Designing a minibinder against 7,8-dihydroneopterin aldolase

The surface that the binder covers on 7,8-dihydroneopterin aldolase is made of a short helix, neighbouring stretches of strand, and a loop rich in proline and glycine. The binder is an 83-residue miniprotein with two helices and four strands. All structures and outcomes here are computed, so statements about binding reflect the predicted quality of the interface and rest on no experiment.

Target sequence: MNTSIDCLQRIEGVVPIHTDRIIIKGMQFYGHHGCTPSERKLGQQIIVDVAMSLDLSRAGESDSLRHTVNYVSVYELVRESVTENQYRLIESLAARIADSILRNFKAVNSVDVEVRKVNPPVGGIVDWVAVQMTRKREDSI

Starting binder sequence: GLSPEERIRALLKANGIEIKQIKLYKDEDGQLNHVVLAERDKAKIPGKKWAVLAIEFDPNGKMTVFMADMPEADAKAKFAEFN

Here is the predicted structure of the unmutated complex.
């Protein structure tokens, strides 16, 4: 048990700090991203994970879709970003996904994005390479 | 040393990837590179047990491997695109 966590959960007229999340893991796409013509010509599997931090208490109480983020809509946004664009770097793809989620889903306070190349162009066979990126809404205080 | 093709076959065998066809193709710069139609012993991605690989060697013999997993029909079609 971490004493710091217990101290943060103490209520003295202050709302506890906690992070509810909606997670979409393992979204699989075929993309033509990469730095070289051969990589872009062949294409490859791109796997995206998204975790969105937001307050889910209202949705949990109301049972209303209006009080949450529709994860089907997030999936479609991610799919469009991966399949209808080409980037040289998966860092750029990850950044665009994160920024697009924040722009299109105002309830999301922060988003974690992981983009995986399951067959990175190295001198051998590896399971994958990935970039992980966090973006937070700039107007939070 | 091993020839380029021998290195490709050794790499793929060591990684549980069965070569179905291998050929040379000419890239946009006129360089001859290898393209491989292959099948994994165990699918890395459900439903995508086949693969196409493009394998390039620089003048010093440094190998770069490009690989895409896909269903059999897609892999065969993609492989046929390389000439």

The target's helix presents S38, E39, K41 and L42, its strands contribute Y30 and Q45, and its loop runs from V118 to D127. In the starting design, the binder's third and fourth strands and its C-terminal end cover the helix. Binder R40, K44, M67 and D69 hydrogen-bond to target N119, and the binder's first helix rests on target I125.

Each mutant carries one or more swaps in the binder and is compared with the parent, meaning the best design so far.

1. With K48L, predicted binding improves relative to the parent. In the starting design, this loop lysine hydrogen-bonds to target Q45, and the leucine packs against the same residue. An exposed hydrogen bond is often worth little because water competes for both partners, so covering the glutamine with a less flexible, nonpolar side chain may be the better bargain. The mutant becomes the parent.

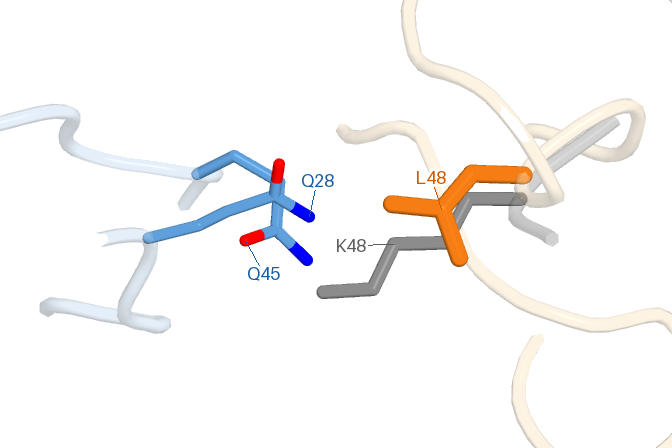
Binder swap K48L is shown beside target Q28 and Q45, with the old side chain in gray, the new one in orange and the target's residues in blue. Dashes in these pictures mark polar contacts in a single prediction; only those that persist from model to model count as bonds in the text.

2. For D41K, the model expects binding to hold. The swap reverses a charge in a binder loop, but neither aspartate nor lysine makes a lasting contact with the target, which probably explains why the sign matters so little. The parent is kept.

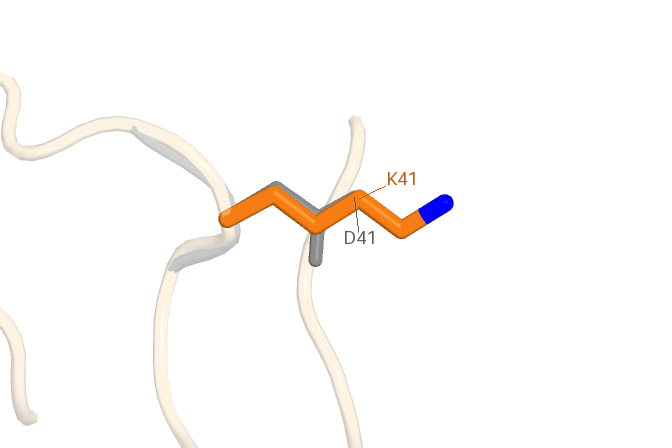
Binder swap D41K is shown, with no target residue near enough to draw.

3. Consider D29E, P59A and P71S together: the predicted affinity is raised over the parent's. All three positions lie in binder loops, and none engages the target consistently before or after. The contacts therefore do not explain the gain, and no single swap can take the credit. All three are carried forward.

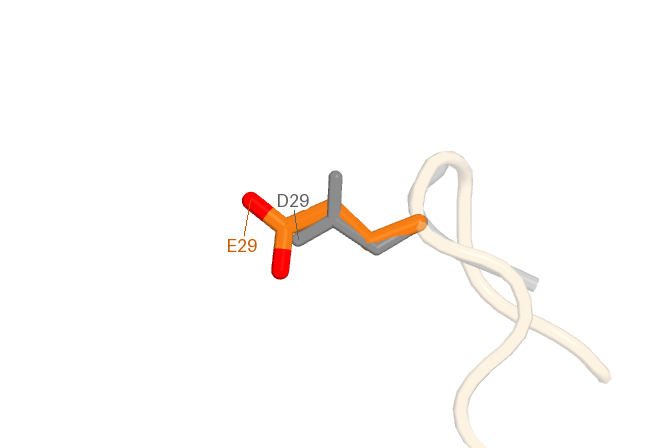
Binder swap D29E appears without any target residue in drawing range.

4. A68R on the binder sends predicted binding down. The alanine, on the fourth strand, sits against target Y30 and L42. Arginine keeps both neighbours and adds a hydrogen bond to the backbone of L42. Other contacts appear too, including a salt bridge from binder E28 to target R40. However, binder K44 loses its hydrogen bonds to the backbone of target V118 and V126, and binder I45 leaves target Q45. The long side chain seems to shift the binder, at a cost the new contacts do not repay. The alanine stays.

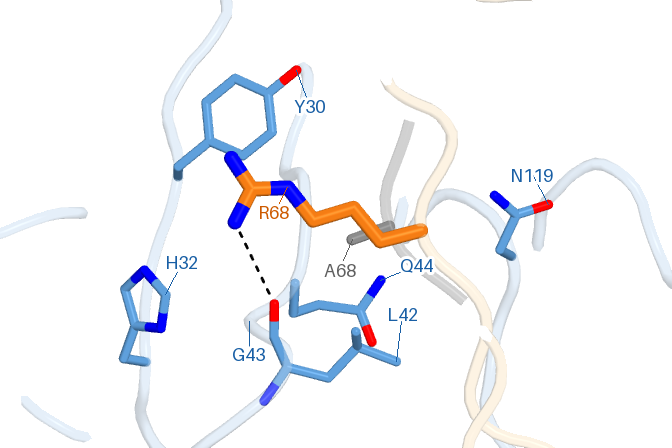
Binder swap A68R is shown among target Y30, H32, L42, G43, Q44 and N119.

5. With A54L, computed binding improves on the parent's. Alanine at this third-strand position only grazes target L42, whereas leucine packs against both S38 and L42. It probably fills spare room between the binder's sheet and the target's helix, burying more nonpolar surface. The gain comes even though binder L11 loses touch with target G124, and binder T64 with target P121. This mutant is the new parent.

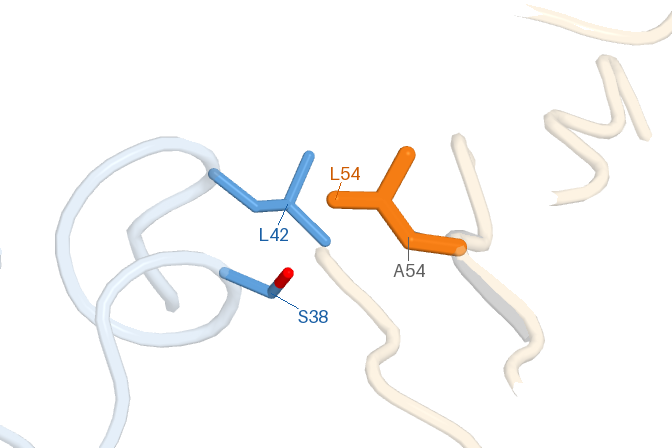
Binder swap A54L is shown with target S38 and L42.

6. For V52P, the model expects binding to fall sharply. The valine, also on the third strand, rests on target L42. The mutant cannot be placed on the target with confidence, so its contacts are unknown. Proline lacks a backbone NH and fits poorly within a sheet, which suggests that it distorts the strand carrying binder L54 and E56. The swap is dropped.

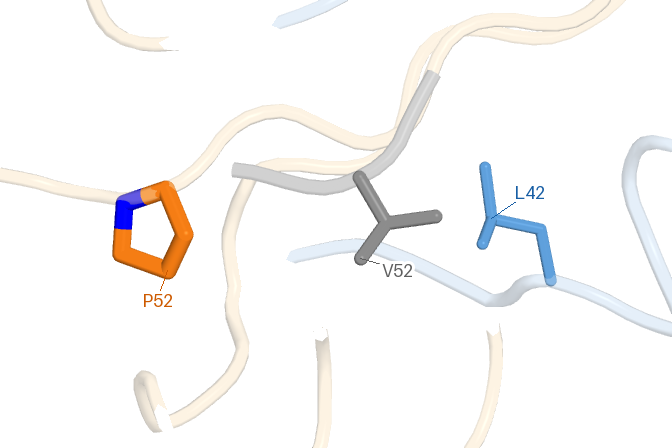
Binder swap V52P is shown near target L42, with the mutant laid onto the parent's pose.

7. Consider K13A, Q21E and K62Q: predicted affinity is neither raised nor lowered appreciably. The swaps lie on the binder's first helix, first strand and fourth strand, and none of the old or new side chains stays in touch with the target. Some packing appears elsewhere, between binder L11, I17 and T64 and the target's loop. Neither that nor the more negative net charge brings a clear benefit, and the parent stands.

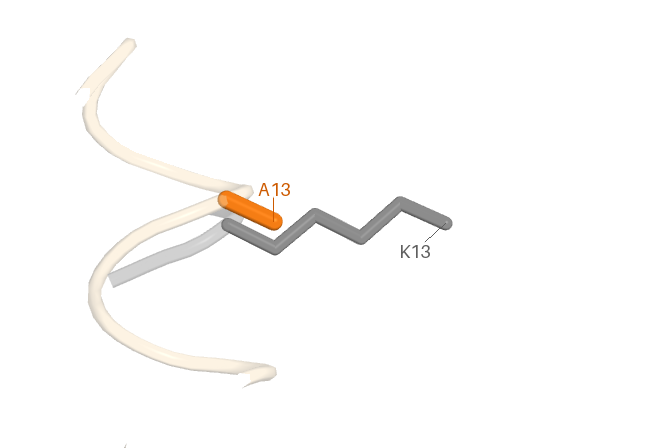
Binder swap K13A is shown, with no target residue close enough to include.

8. F66N on the binder takes predicted binding below the parent's. From the fourth strand, the phenylalanine reaches S38 and E39 on the target's helix and P121 on its loop. Asparagine retains only the contact with S38. The likely lesson is that this position needs a broad, nonpolar side chain to span helix and loop, something a small amide cannot do. The phenylalanine is retained.

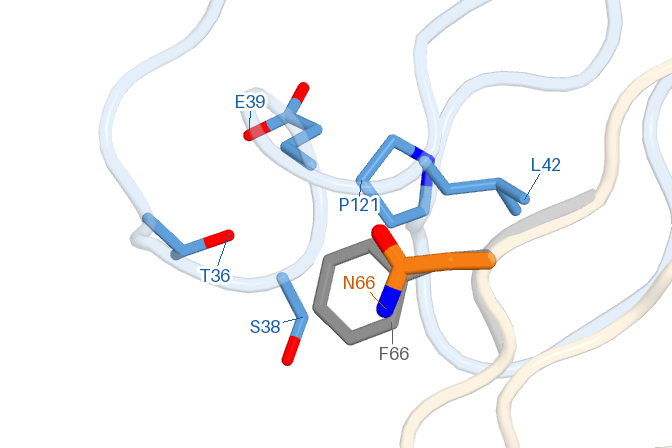
Binder swap F66N is shown with target T36, S38, E39, L42 and P121.

9. With K13A alone, modelled binding is essentially unchanged. Neither lysine nor alanine at this first-helix position holds a contact with the target. Binder F82 no longer packs against target L42, with no evident cost. The result agrees with mutant 7, which includes the same swap, and the parent remains.

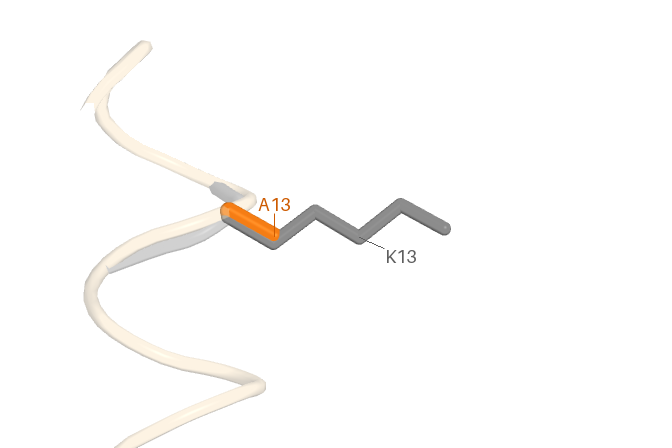
Binder swap K13A appears with no target residue within drawing distance.

10. For L53V, the model expects binding to stay level. Binder V52 and L54 both touch the target's helix, yet the residue between them has no stable contact as leucine or as valine. Side chains alternate between the faces of a strand, so this one presumably points away from that helix. The swap is not kept.

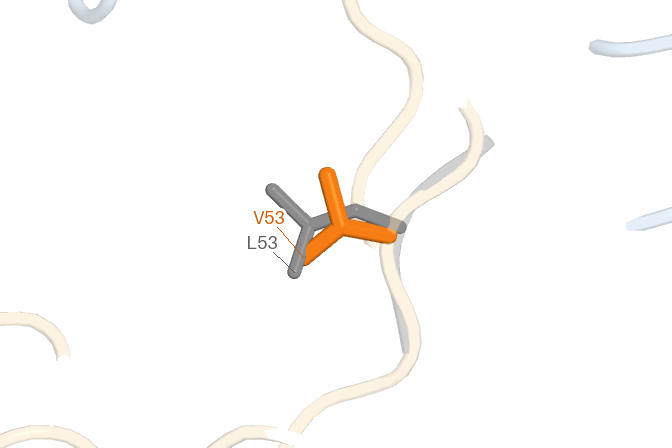
Binder swap L53V is shown, with no target residue near enough to appear.

11. Consider I55V, which leaves the predicted affinity about where it is in the parent. The swap removes one carbon from the next side chain on that same face of the third strand. Neither version engages the target, as the alternation would suggest. The parent keeps its isoleucine.

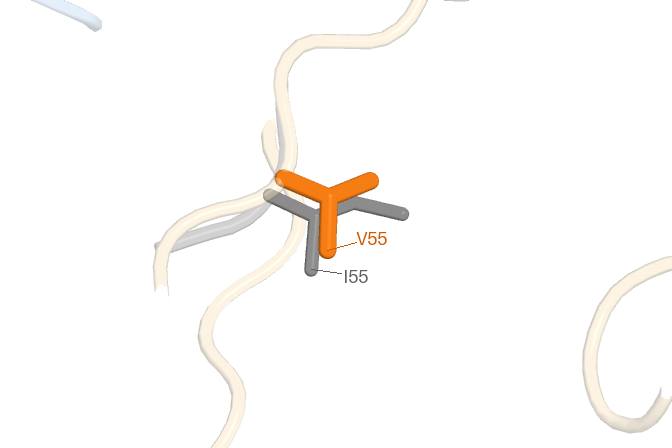
Binder swap I55V is shown, with the target too distant to draw.

12. M67P on the binder puts predicted binding far below the parent's. The methionine, on the fourth strand, packs against target N119 and hydrogen-bonds to it through its own backbone. Proline keeps the packing but loses the bond, as one would expect of a residue with no amide hydrogen to donate. That loss, perhaps along with strain in the strand, is the likely cause. Renewed contact between binder T64 and target P121 does not compensate, and the mutant is discarded.

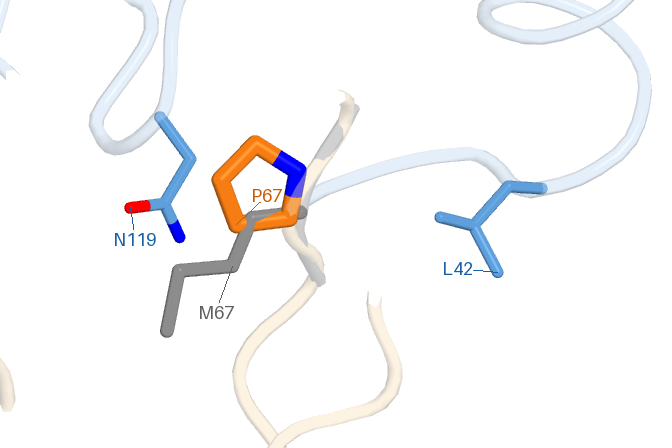
Binder swap M67P is shown beside target L42 and N119.

13. With K13A, K26R and F79R, predicted binding remains much like the parent's. These positions belong to the first helix, first strand and second helix, and none has a persistent target contact in either design. Binder L11 and T64 regain their packing on target G124 and P121, respectively, again without clear benefit. Even trading an aromatic ring for a charge is tolerated in this combination, but the parent is unchanged.

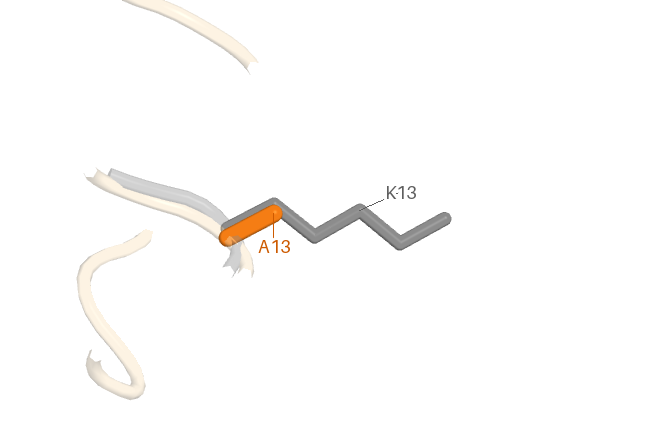
Binder swap K13A is pictured, with no target residue in range.

14. For A80L, the model expects binding to hold steady. Chemically this is the same swap as A54L, but here on the second helix neither alanine nor leucine settles against the target. Added nonpolar bulk apparently needs a target surface within reach to be useful. The swap is not carried forward.

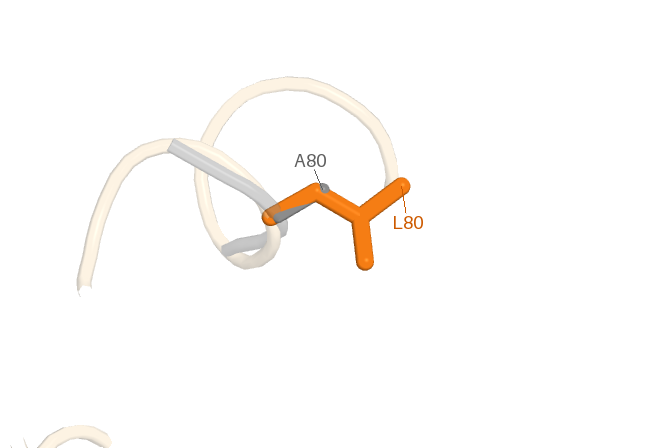
Binder swap A80L is shown, with no target residue close enough to draw.

15. Consider E28L: the computed affinity is about the same as the parent's. This loop position only brushes target P37, whether it holds glutamate or leucine, so the new side chain probably buries little surface. Binder K44 picks up packing against target V118, to no clear effect. The parent stays.

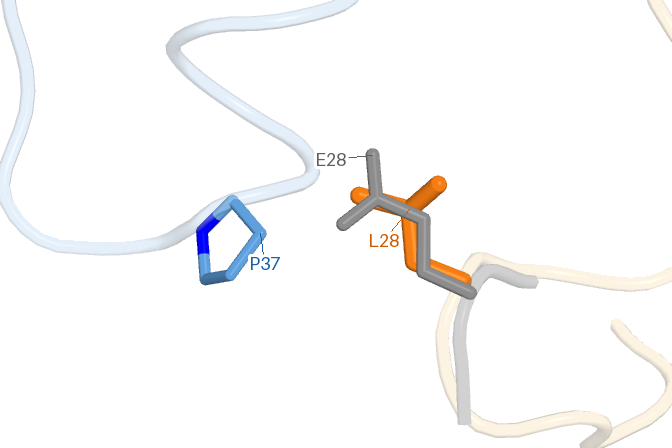
Binder swap E28L is shown near target P37.

16. A68F on the binder drives predicted binding steeply down. Where alanine touches target Y30 and L42, phenylalanine touches only L42. Binder I45 and L48 both lose target Q45, and I45 also loses target V118, while binder L11, L12 and I17 gain packing around target G124 and I125. Read alongside A68R, this suggests a tight space in which a large side chain displaces the binder, with a rigid ring harder to accommodate than a flexible arginine. The alanine is kept.

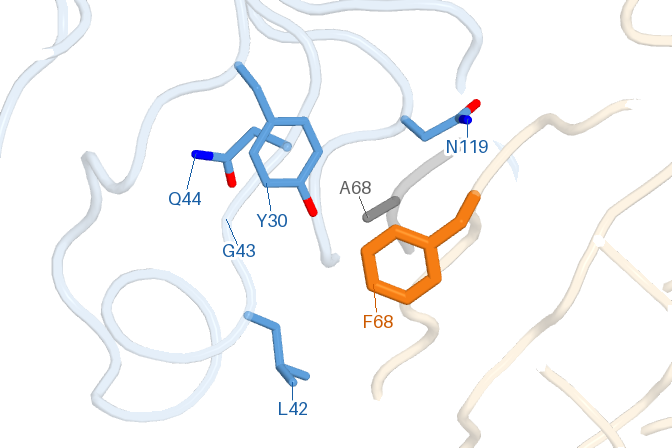
Binder swap A68F is shown among target Y30, L42, G43, Q44 and N119.

17. With R40S, E56D and F66L, predicted binding deteriorates greatly. On the binder's second strand, serine loses the arginine's hydrogen bond to target N119. On the third, aspartate loses the glutamate's bond to target S38. Both replacements may simply be too short. Leucine at binder position 66 keeps target E39 and P121 but exchanges S38 for L42. Elsewhere, binder D69 loses its backbone bond to target Q45, and new contacts, such as a hydrogen bond from binder D27 to target S38, do not make up the difference. The damage cannot be assigned to any one swap, and none is kept.

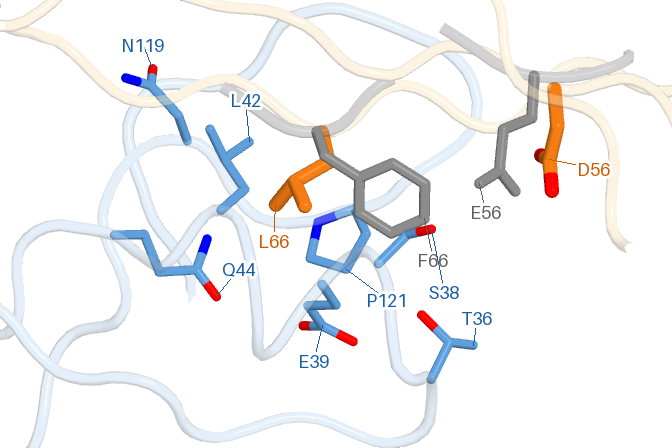
Binder swaps F66L and E56D are shown with target residues including S38, E39, L42, N119 and P121.

18. For A68Q, D69R and M70L, the model expects binding to fall a long way. In the parent's fourth strand, A68 fits against target Y30 and L42, D69 hydrogen-bonds to target Q45 and N119, and M70 lightly touches Y30 and L42. No reliable bound arrangement emerges for the mutant. Crowding at position 68 would fit the earlier results, and arginine could upset the bonds at position 69, but these effects cannot be separated. The parent is retained.

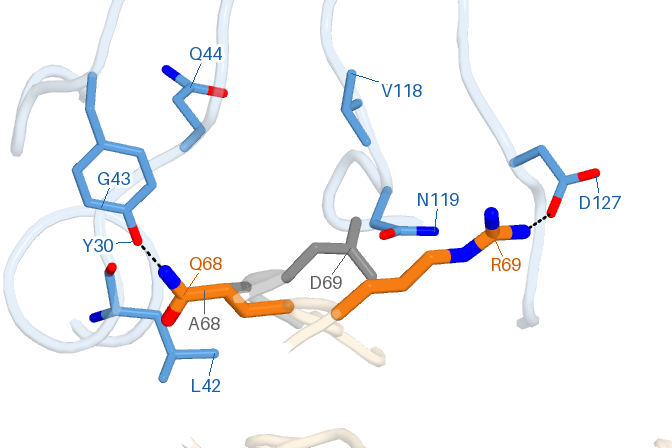
Binder swaps A68Q and D69R are shown with target residues including Y30, L42, V118, N119 and D127.

19. Consider P4K, for which predicted affinity shows no real change from the parent's. The position lies at the start of the binder's first helix, where neither proline nor lysine has a sustained contact with the target. That probably accounts for the indifference, and the swap is not adopted.

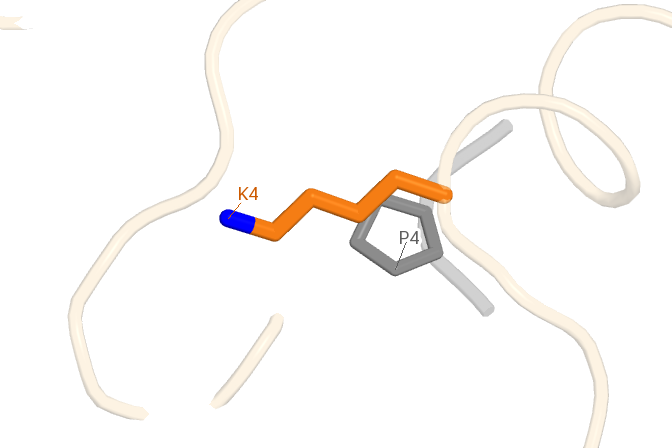
Binder swap P4K is shown, with no target residue near enough to include.

The best design overall is mutant 5, which carries D29E, K48L, A54L, P59A and P71S. Its predicted binding is far better than that of the starting design, and its interface is modelled with confidence.

Final binder sequence: GLSPEERIRALLKANGIEIKQIKLYKDEEGQLNHVVLAERDKAKIPGLKWAVLLIEFDANGKMTVFMADMSEADAKAKFAEFN

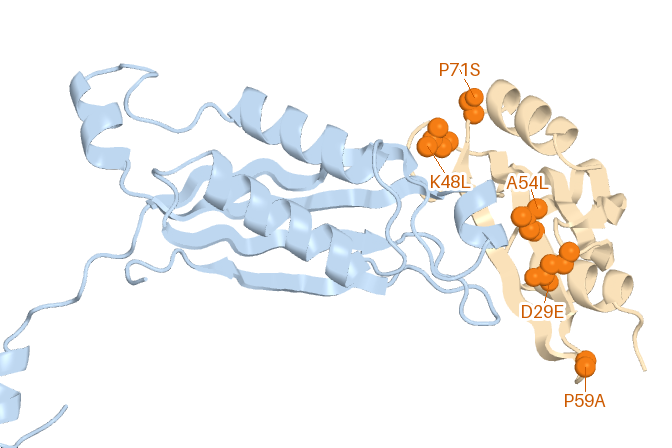
The whole final complex is shown with the target in pale blue, the binder in pale orange and the side chains that differ from the start as orange spheres.

What does this target want from a binder? The predictions favor close, nonpolar cover over its short helix. Binder V52, L54, A68, K78 and F82 surround target L42, while binder F66 spans from the helix to target P121. Size has to suit each position: leucine does better than alanine at 54, phenylalanine better than asparagine at 66, and alanine better than arginine or phenylalanine at 68. Next to target Q45, where binder I45 also packs, leucine is favored over lysine at binder position 48.

The predictions also favor keeping the hydrogen bonds around this patch. Binder R40, K44, D69 and the backbone of M67 converge on target N119. Binder K44 further reaches the backbone of the target's loop, and binder E56 bonds to target S38. Polar side chains of similar length are the prudent choice at binder positions 40, 44, 56 and 69, although none of these is tested alone.

The changes to avoid, as modelled, are proline at binder strand positions 52 and 67, bulk at 68 and a small polar residue at 66. Swaps away from the interface are mostly neutral, apart from the unexplained gain from D29E, P59A and P71S together. Extra contacts alone do not ensure better predicted binding, and the favored design fills the room beside the target's helix while preserving the bonds to target N119.